The antibody covers a mixed surface on a DUF4505 domain-containing protein from Leptospira: a helix with phenylalanines set among charged residues, neighbouring strands that present tyrosines, and several largely polar loops.

Target sequence: MRQRRTYFYQLDGRGRLYHDFSELKDPEFLDFFIARIRKNDTGEHSEFPYLSVCNGEWNFILPATTIFIFRKLENEKLFYSPGLAVPFQPENLITFRESLAHPAPLGEYGCISIDLVLELSKQILQKNEGLFFLHNGLEFPILKNDMSIPDLI

Starting Fv: VH: EVQLVQSGAEVKKPGESLKISCKGSGYTFTDYLMGWVRQMPGKGLEWMGMIDPVDSAIRYSPSFQGQVTISADKSITTAYLQWSSLKASDTAMYYCARIALGIDTHFVDPWGQGTLVTVSS VL: DIVMTQTPLSSPVTLGQPASISCRSSQSLLFHKDSHLLSWLQQRPGQPPRLLIYKASTRASGVPDRFSGSGAGTDFTLKISRVEAEDVGVYYCMQVLQSPLTFGGGTKVEIK

Folding the sequences together gives this model.
């Protein structure tokens, strides 16, 4: 019998975290949990690509899109949790499915949520040479995913 | 055995600086948050704030924001509470306490033994 | 901030008789499903606080079964089925749902 407490979570494409079909919304829990996400290198539950290790618990996570999902852009920072952010890098935006993606922790890319991309779409310009993101008076090309990011699914 | 051991009692004068410590042992320090609680003489418990030692993120209670500094050194499994200039109203017992945030284990336990800080002119 | 209101302020009890302490929060403490993030602490004279109950009704390790917690939403109760001399002290409810974490004002239990 296993001694380690083990739990299973799902992360939807909008960045909502679920356990047992109930969404976890509490900012302190989310920041704590998300700050401890790492790739699943345990050799257990391989259908879950990631886990968060908290309180000696192994919390396996199955994301619908990417493991980090940006839901807010504020003060030049993209937030992937209520209190966790990375610096916004418009030069590194790429297309991803029906949205955009941006560099995230663990050397990964994170999907920009549908709600956030709707806000950002007002700054997207379509030209003959492709899509550009307008930011602070500058234009940044939005690169295609299939050219630069391995294993974005 | 999970333990939180705090530094010893302090007698100080107003205007002096102070840094008290809380050393955790018997558990993985970075798996939990660490909080600080004030108890003024004869009064109840007051939450001061907490730190996540994994990334040193701090969340102060609004009443204590700018009044104290919370920090941690994960290499020696120790959290700190610090004043740059003590006031007589800082006379109190100060506790550290470990915070577990999990789906089934979501509580504050254990507590340190307390550090009595006396500030008198 | 979630305000925690605790009653009574003092509970003098005859040895061996039950005690009941109420705690009300200014908003629901539901975390997920039916789990409520309400803890009860005991502080004996001259000692640090000690966790008695977490998630409203779960006894912490080593806590005697004469202590029980109940409640949901915003209303919670700690009961001591038969008060013993060692139960003298101050009891606090505490919400651990969101920062800043907040305490009730305390209930002093004493033998009359």
């Amino acid at each position: 019998m296993r001694q380690r407490r083990t739990y299973f979570y799902q992360l939807d494409g909008r960045g909502r975290l679920y356990h047992d079909f109930s969404e976890l919304k509490d900012p302190e829990f989310l920041d704590f949990f998300i700050a401890r996400i790492r790739k699943n290198d345990t050799g257990e539950h391989s259908e879950f690509p990631y886990l968060s290790v908290c309180n000696g618990e192994w919390n396996f996570i199955l994301p619908a899109t990417t493991i980090f999902i940006f839901r807010k852009l504020e003060n030049e920072k993209l937030f992937y949790s209520p209190g966790l952010a990375v610096p916004f890098q418009p030069e590194n935006l790429i297309t991803f499915r029906e949205s955009l993606a941006h560099p995230a922790p663990l050397g990964e890319y994170g999907c920009i949520s549908i709600d956030l991309v709707l806000e950002l779409s007002k700054q997207i310009l379509q030209k003959n040479e492709g899509l550009f993101f307008l930011h602070n008076g500058l234009e940044f090309p939005i690169l295609k995913n299939d050219m630069s990011i391995p294993d974005l699914i | 055995e999970v333990q939180l051991v705090q530094s010893g009692a302090e007698v100080k004068k107003p205007g002096e600086s102070l840094k008290i410590s809380c050393k955790g042992s018997g558990y993985t320090f970075t798996d939990y948050l660490m909080g600080w609680v004030r108890q003024m003489p004869g009064k109840g418990l007051e939450w001061m704030g907490m730190i996540d030692p994994v990334d040193s993120a701090i969340r102060y209670s609004p009443s204590f924001q700018g009044q104290v500094t919370i920090s941690a050194d994960k290499s020696i499994t120790t959290a700190y509470l610090q004043w740059s200039s003590l006031k007589a109203s800082d006379t109190a017992m100060y506790y550290c306490a470990r915070i577990a945030l999990g789906i089934d284990t979501h509580f504050v336990d254990p507590w340190g033994q307390g550090t009595l800080v006396t500030v008198s002119s | 901030d979630i305000v925690m209101t605790q009653t009574p302020l003092s509970s003098p009890v005859t040895l061996g008789q039950p005690a009941s302490i109420s705690c009300r929060s200014s908003q629901s403490l539901l975390f997920h499903k039916d789990s409520h993030l309400l803890s009860w602490l005991q502080q004996r004279p001259g000692q640090p606080p000690r966790l008695l109950i977490y998630k409203a009704s779960t006894r912490a390790s080593g806590v005697p079964d004469r202590f029980s917690g109940s409640g949901a939403g915003t209303d919670f109760t700690l009961k001591i089925s038969r008060v013993e001399a060692e139960d003298v002290g101050v009891y606090y409810c505490m919400q651990v749902l969101q920062s800043p974490l907040t305490f009730g004002g305390g209930t002093k239990v004493e033998i009359k």

Numbering is sequential along each chain and follows no antibody scheme. All structures and binding outcomes here are predictions, with no experimental measurements behind them.

## Variant 1: heavy-chain D31E/L101F

With heavy-chain D31E/L101F, the modelled interaction gets stronger. In CDR-H1, glutamate keeps aspartate's hydrogen bonds to the backbone of target N55 and G56, while its longer side chain reaches V53 and C54 and forms a salt bridge with R4. In CDR-H3, phenylalanine adds target E28 to leucine's contacts with F29 and F32. Either substitution could account for the gain, and both are carried forward.

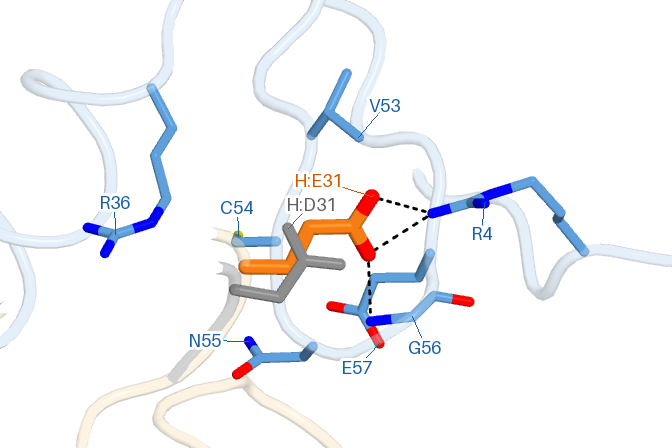
Heavy-chain D31E near target R4, V53, C54, N55 and G56, with the old side chain gray, the new one orange and target residues blue. Throughout, dashed lines are the polar contacts of just the one model drawn; the text goes by what most predictions agree on, which may be fewer bonds.

## Variant 2: heavy-chain Y32N

Heavy-chain Y32N leaves predicted affinity about the same. The smaller CDR-H1 residue still rests against target N55 but loses tyrosine's hydrogen bonds to the N55 and G56 backbone, and the salt bridge to target R4 also goes. New hydrogen bonds, from heavy-chain R98 to target N55 and from the CDR-H3 backbone to target E57, may compensate. Tyrosine stays.

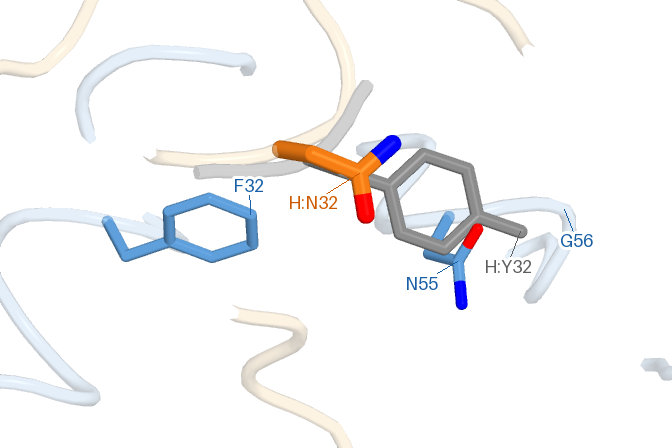
Heavy-chain Y32N beside target F32, N55 and G56.

## Variant 3: light-chain H32Y

Light-chain H32Y performs on a par with the best design so far in silico. Either ring in this CDR-L1 position lies against target H19, S22 and L24 and hydrogen-bonds to the H19 backbone, so the two polar aromatics seem to do the same job. Tyrosine's additional bond to the H19 side chain brings no clear benefit, and histidine is retained.

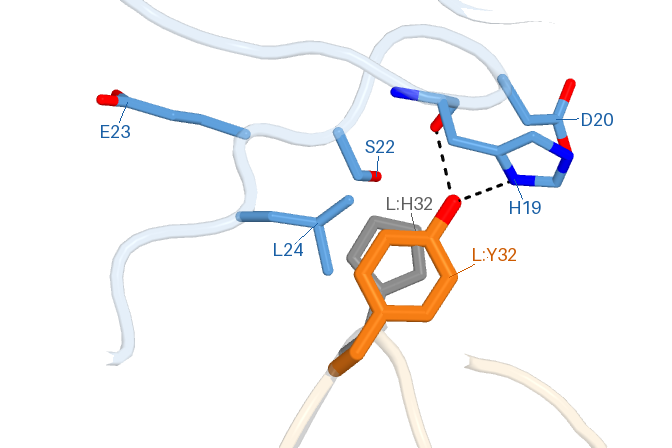
Light-chain H32Y with target H19, S22 and L24.

## Variant 4: heavy-chain I103V, light-chain F31S

Combining heavy-chain I103V with light-chain F31S makes predicted affinity much lower. The CDR-L1 phenylalanine covers target L24 and F29, whereas serine makes no lasting contact. In CDR-H3, valine keeps target Y7 but trades H19 and L24 for Y9, and elsewhere the salt bridge to target R4 is lost. Uncovering a hydrophobic patch is a plausible cause, although the serine is not tested alone. The pair is dropped.

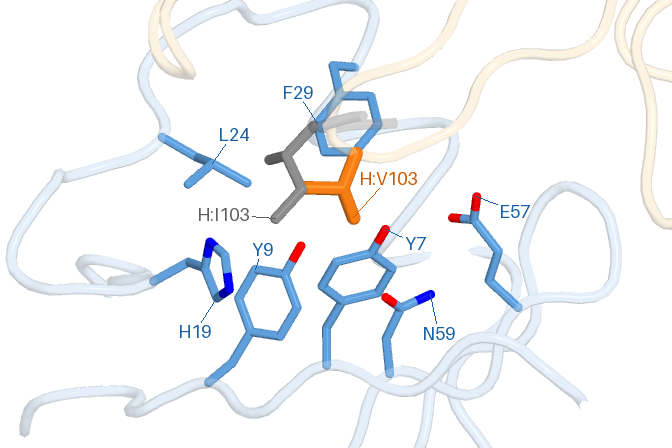
Heavy-chain I103V among target Y7, Y9, H19, L24 and E57.

## Variant 5: heavy-chain D104M, light-chain F31I

The variant carrying heavy-chain D104M and light-chain F31I underperforms by a wide margin in silico and is set aside. It cannot be placed reliably on the target, so its contacts are unknown. On chemistry alone, methionine is a poor replacement for an aspartate that hydrogen-bonds to target Y7, and isoleucine lacks the flat ring that covers target L24 and F29.

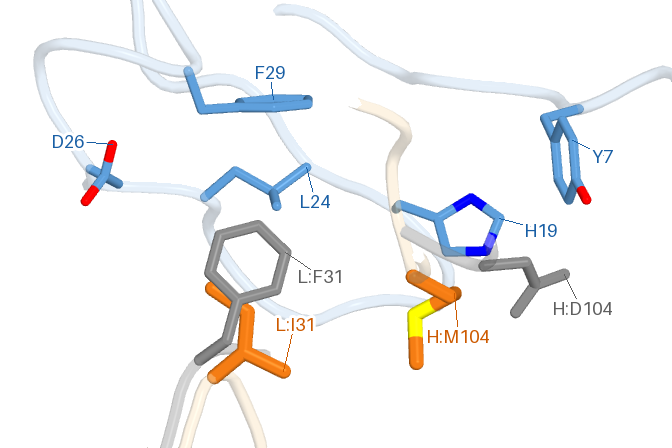
Light-chain F31I and heavy-chain D104M laid onto the earlier design's pose, near target Y7, L24 and F29.

## Variant 6: heavy-chain R59Y/D104K

Heavy-chain R59Y/D104K is predicted to bind more weakly. The CDR-H2 arginine forms salt bridges with E28 and D31 on the target helix, while neutral tyrosine only leans on E28. Lysine stays against target Y7 without aspartate's hydrogen bond, and heavy-chain E31 loses target R4 and C54. The missing polar pairings probably outweigh the contacts gained elsewhere, such as heavy-chain H106 against target F29. Neither substitution is kept.

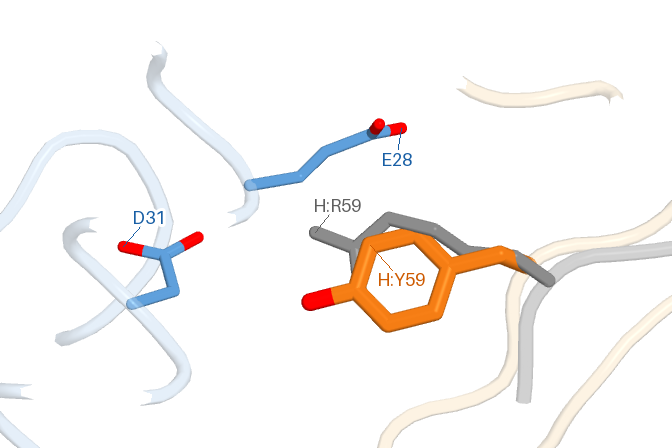
Heavy-chain R59Y opposite target E28 and D31.

## Variant 7: light-chain F31Y

Predicted affinity is essentially unchanged by light-chain F31Y. Phenylalanine sits against target L24 and F29, while tyrosine only grazes these and D26. Compared with the serine and isoleucine variants, this suggests that an aromatic ring suits the site, though both of those carry a second substitution. Phenylalanine remains.

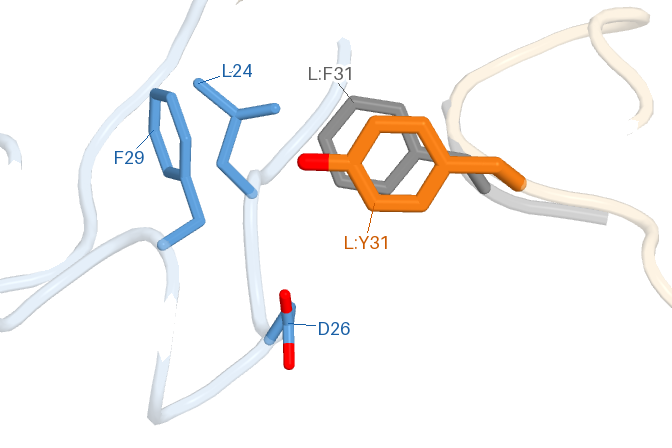
Light-chain F31Y next to target L24, D26 and F29.

## Variant 8: heavy-chain Y32R/D104S

The modelled interaction gets much weaker with heavy-chain Y32R/D104S. Arginine hydrogen-bonds to target N55 but gives up tyrosine's bonds to the target backbone. Serine keeps a hydrogen bond to target Y7 and also engages E57. These local exchanges hardly explain so large a drop, which may owe something to heavy-chain E31 losing target R4, V53 and C54. The variant is discarded.

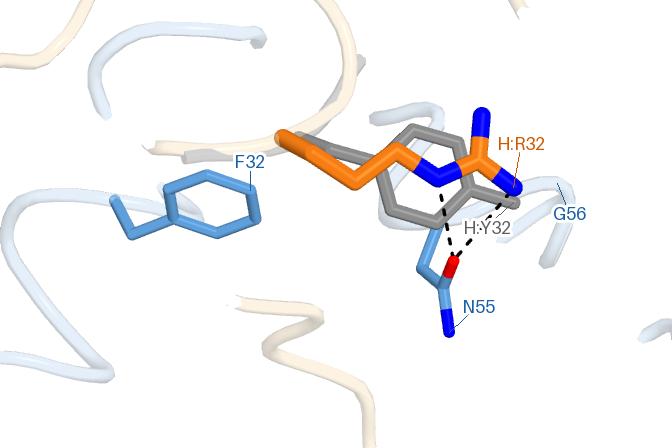
Heavy-chain Y32R beside target F32, N55 and G56.

## Variant 9: heavy-chain F101L, light-chain H36Y

Heavy-chain F101L together with light-chain H36Y underperforms in silico. Leucine holds on to target F32 but loses the contacts with E28 and F29 and the backbone hydrogen bond to N55. Light-chain position 36, in CDR-L1, has no persistent target contact with either side chain. Reduced coverage of the helix could be responsible, but so could an indirect effect of the bulkier tyrosine. The best design so far is still variant 1.

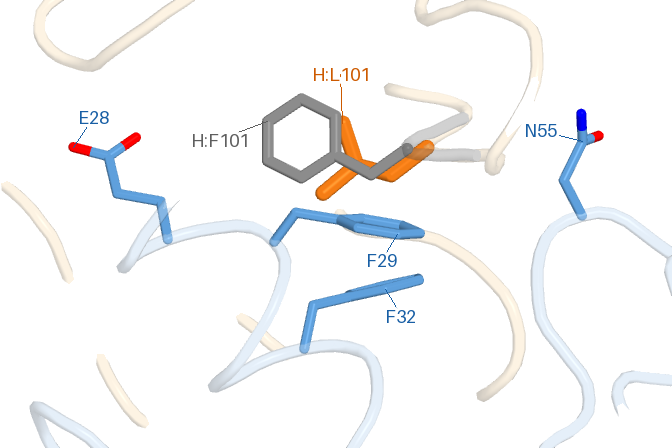
Heavy-chain F101L with target E28, F29, F32 and N55.

## Variant 10: heavy-chain T30R/R59Y

For heavy-chain T30R/R59Y, predicted affinity is far lower. Position 30 in CDR-H1 keeps its backbone hydrogen bond to target R36, but arginine brings a positive charge close to target R38. Tyrosine at 59 merely brushes target E28 and D31, so those salt bridges vanish, as does the one to R4. Added repulsion and lost attraction probably compound, and the pair is not adopted.

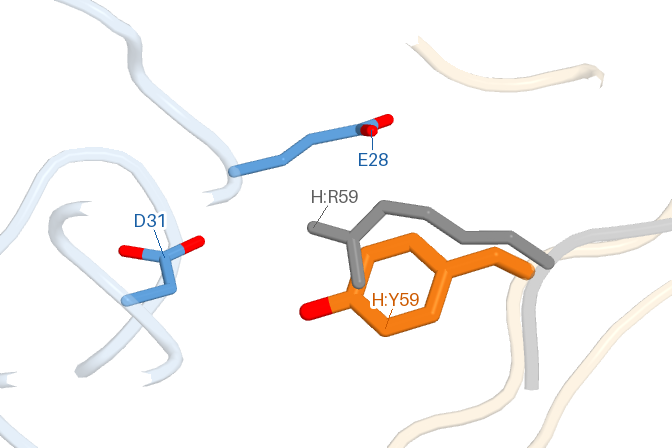
Heavy-chain R59Y facing target E28 and D31.

## Variant 11: heavy-chain E31I

Heavy-chain E31I alone is predicted to bind much more weakly. Isoleucine preserves contact with target V53 and the backbone pairing with N55, but loses the R4 salt bridge, the C54 contact and the hydrogen bond to G56. Variant 2 loses R4 and C54 at no clear cost, so the carboxylate's wider polar role, including the G56 bond, probably matters more than the salt bridge alone. Glutamate stays.

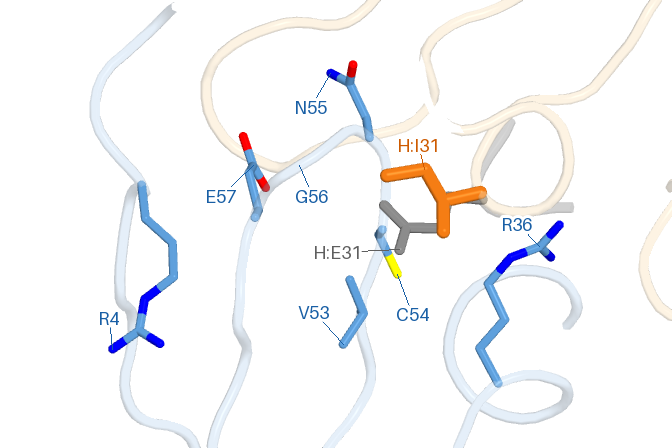
Heavy-chain E31I near target R4, V53, C54, N55 and G56.

## Variant 12: heavy-chain E31M/F101Y

Heavy-chain E31M/F101Y falls far behind the best design so far in silico. Methionine has glutamate's reach without its charge and, like isoleucine, retains target V53 and N55 while losing R4, C54 and G56. Tyrosine meets target E28 and F32, but the F29 contact and the backbone bond to N55 disappear. The missing carboxylate may be explanation enough, which leaves the tyrosine's share uncertain. Neither is carried forward.

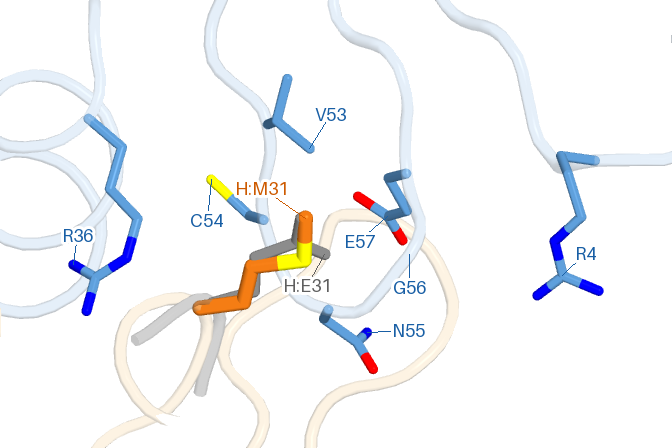
Heavy-chain E31M alongside target R4, V53, C54, N55 and G56.

## Variant 13: heavy-chain I103V, light-chain L101Y

With heavy-chain I103V and light-chain L101Y, predicted affinity is higher. Valine keeps target Y7 and H19 and exchanges L24 for Y9, while light-chain H32 gains a hydrogen bond to target H19. Neither leucine nor tyrosine at the CDR-L3 position touches the target consistently. The smaller valine may fit better among the target's rings, or the tyrosine may act indirectly. Both are kept in the new best design so far, and valine's presence here points further toward light-chain F31S as the liability in variant 4.

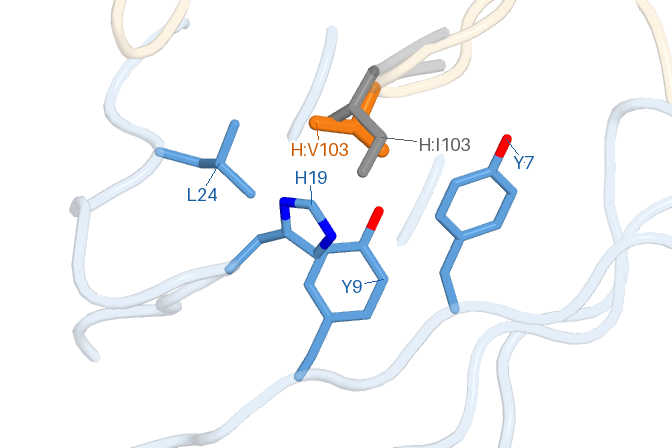
Heavy-chain I103V among target Y7, Y9, H19 and L24.

## Variant 14: heavy-chain F101L

On this background, heavy-chain F101L is predicted to bind more tightly and is carried forward. Leucine retains target F32 and the backbone hydrogen bond to N55 while releasing E28 and F29. Target E28 now accepts hydrogen bonds from light-chain Y101 and the light-chain S99 backbone, and heavy-chain A100 settles against target N55.

Removing the ring may let target E28 find polar partners better suited to a carboxylate. That would fit variant 9, where the same substitution comes without light-chain Y101, although light-chain H36Y complicates the comparison.

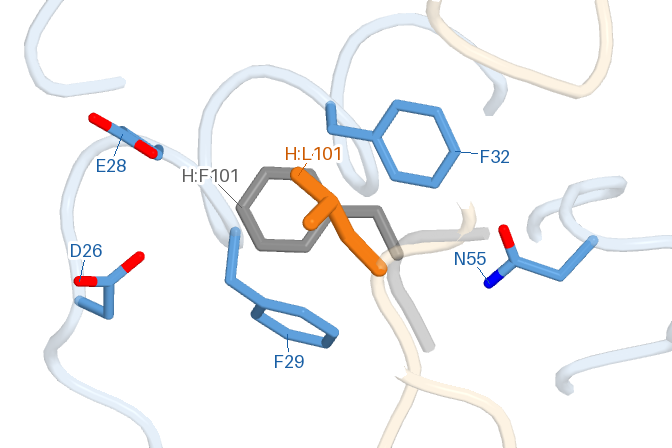
Heavy-chain F101L with target D26, E28, F29, F32 and N55.

## Variant 15: heavy-chain E31R/L101A

Heavy-chain E31R/L101A makes the modelled interaction far weaker and is not kept. No dependable bound arrangement emerges, so any explanation rests on the earlier contacts. Arginine would put a positive charge near target R4, and alanine is probably too short to cover target F32.

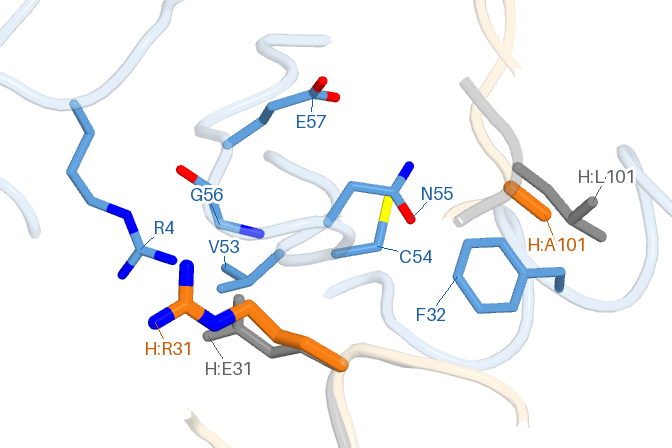
Heavy-chain E31R/L101A laid onto the earlier design's pose, near target R4, F32 and N55.

## The overall best design

Variant 14 ranks highest, with predicted affinity far above that of the starting Fv. It carries heavy-chain D31E/I103V and light-chain L101Y, with heavy-chain position 101 back at its original leucine.

Final Fv: VH: EVQLVQSGAEVKKPGESLKISCKGSGYTFTEYLMGWVRQMPGKGLEWMGMIDPVDSAIRYSPSFQGQVTISADKSITTAYLQWSSLKASDTAMYYCARIALGVDTHFVDPWGQGTLVTVSS VL: DIVMTQTPLSSPVTLGQPASISCRSSQSLLFHKDSHLLSWLQQRPGQPPRLLIYKASTRASGVPDRFSGSGAGTDFTLKISRVEAEDVGVYYCMQVLQSPYTFGGGTKVEIK

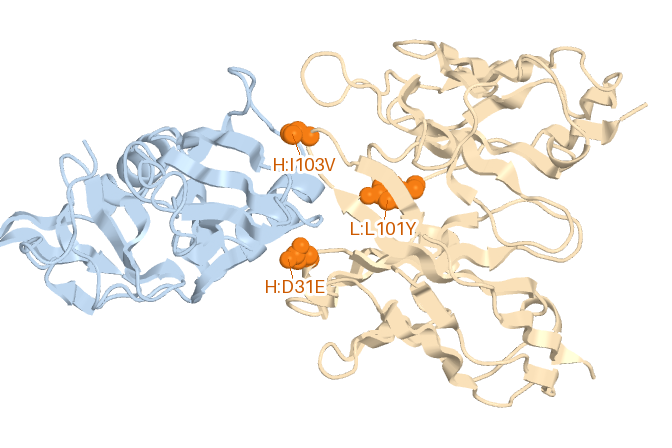
The whole final complex, with the target pale blue, the binder pale orange and side chains that differ from the start as orange spheres.

The predictions most clearly favor glutamate at heavy-chain 31, where it reaches target R4 and the stretch from V53 to G56. Along the helix, they favor arginine at heavy-chain 59 against target E28 and D31, and leucine at heavy-chain 101 on target F32 when light-chain Y101 is there to hydrogen-bond to target E28. The salt bridges from heavy-chain D52 to target R36 and from light-chain K33 to target D20 also belong to the interface, but are never varied.

Around target Y7, H19, L24 and F29, the preferred set is a compact hydrophobic residue at heavy-chain 103, aspartate at heavy-chain 104 and an aromatic ring at light-chain 31, though this rests mostly on paired substitutions. There is some latitude at position 32, which accepts asparagine in the heavy chain and tyrosine in the light chain. The predictions argue against hydrophobic residues at heavy-chain 31, positive charges near target R4 or R38, and giving up the salt bridges to the acidic part of the helix.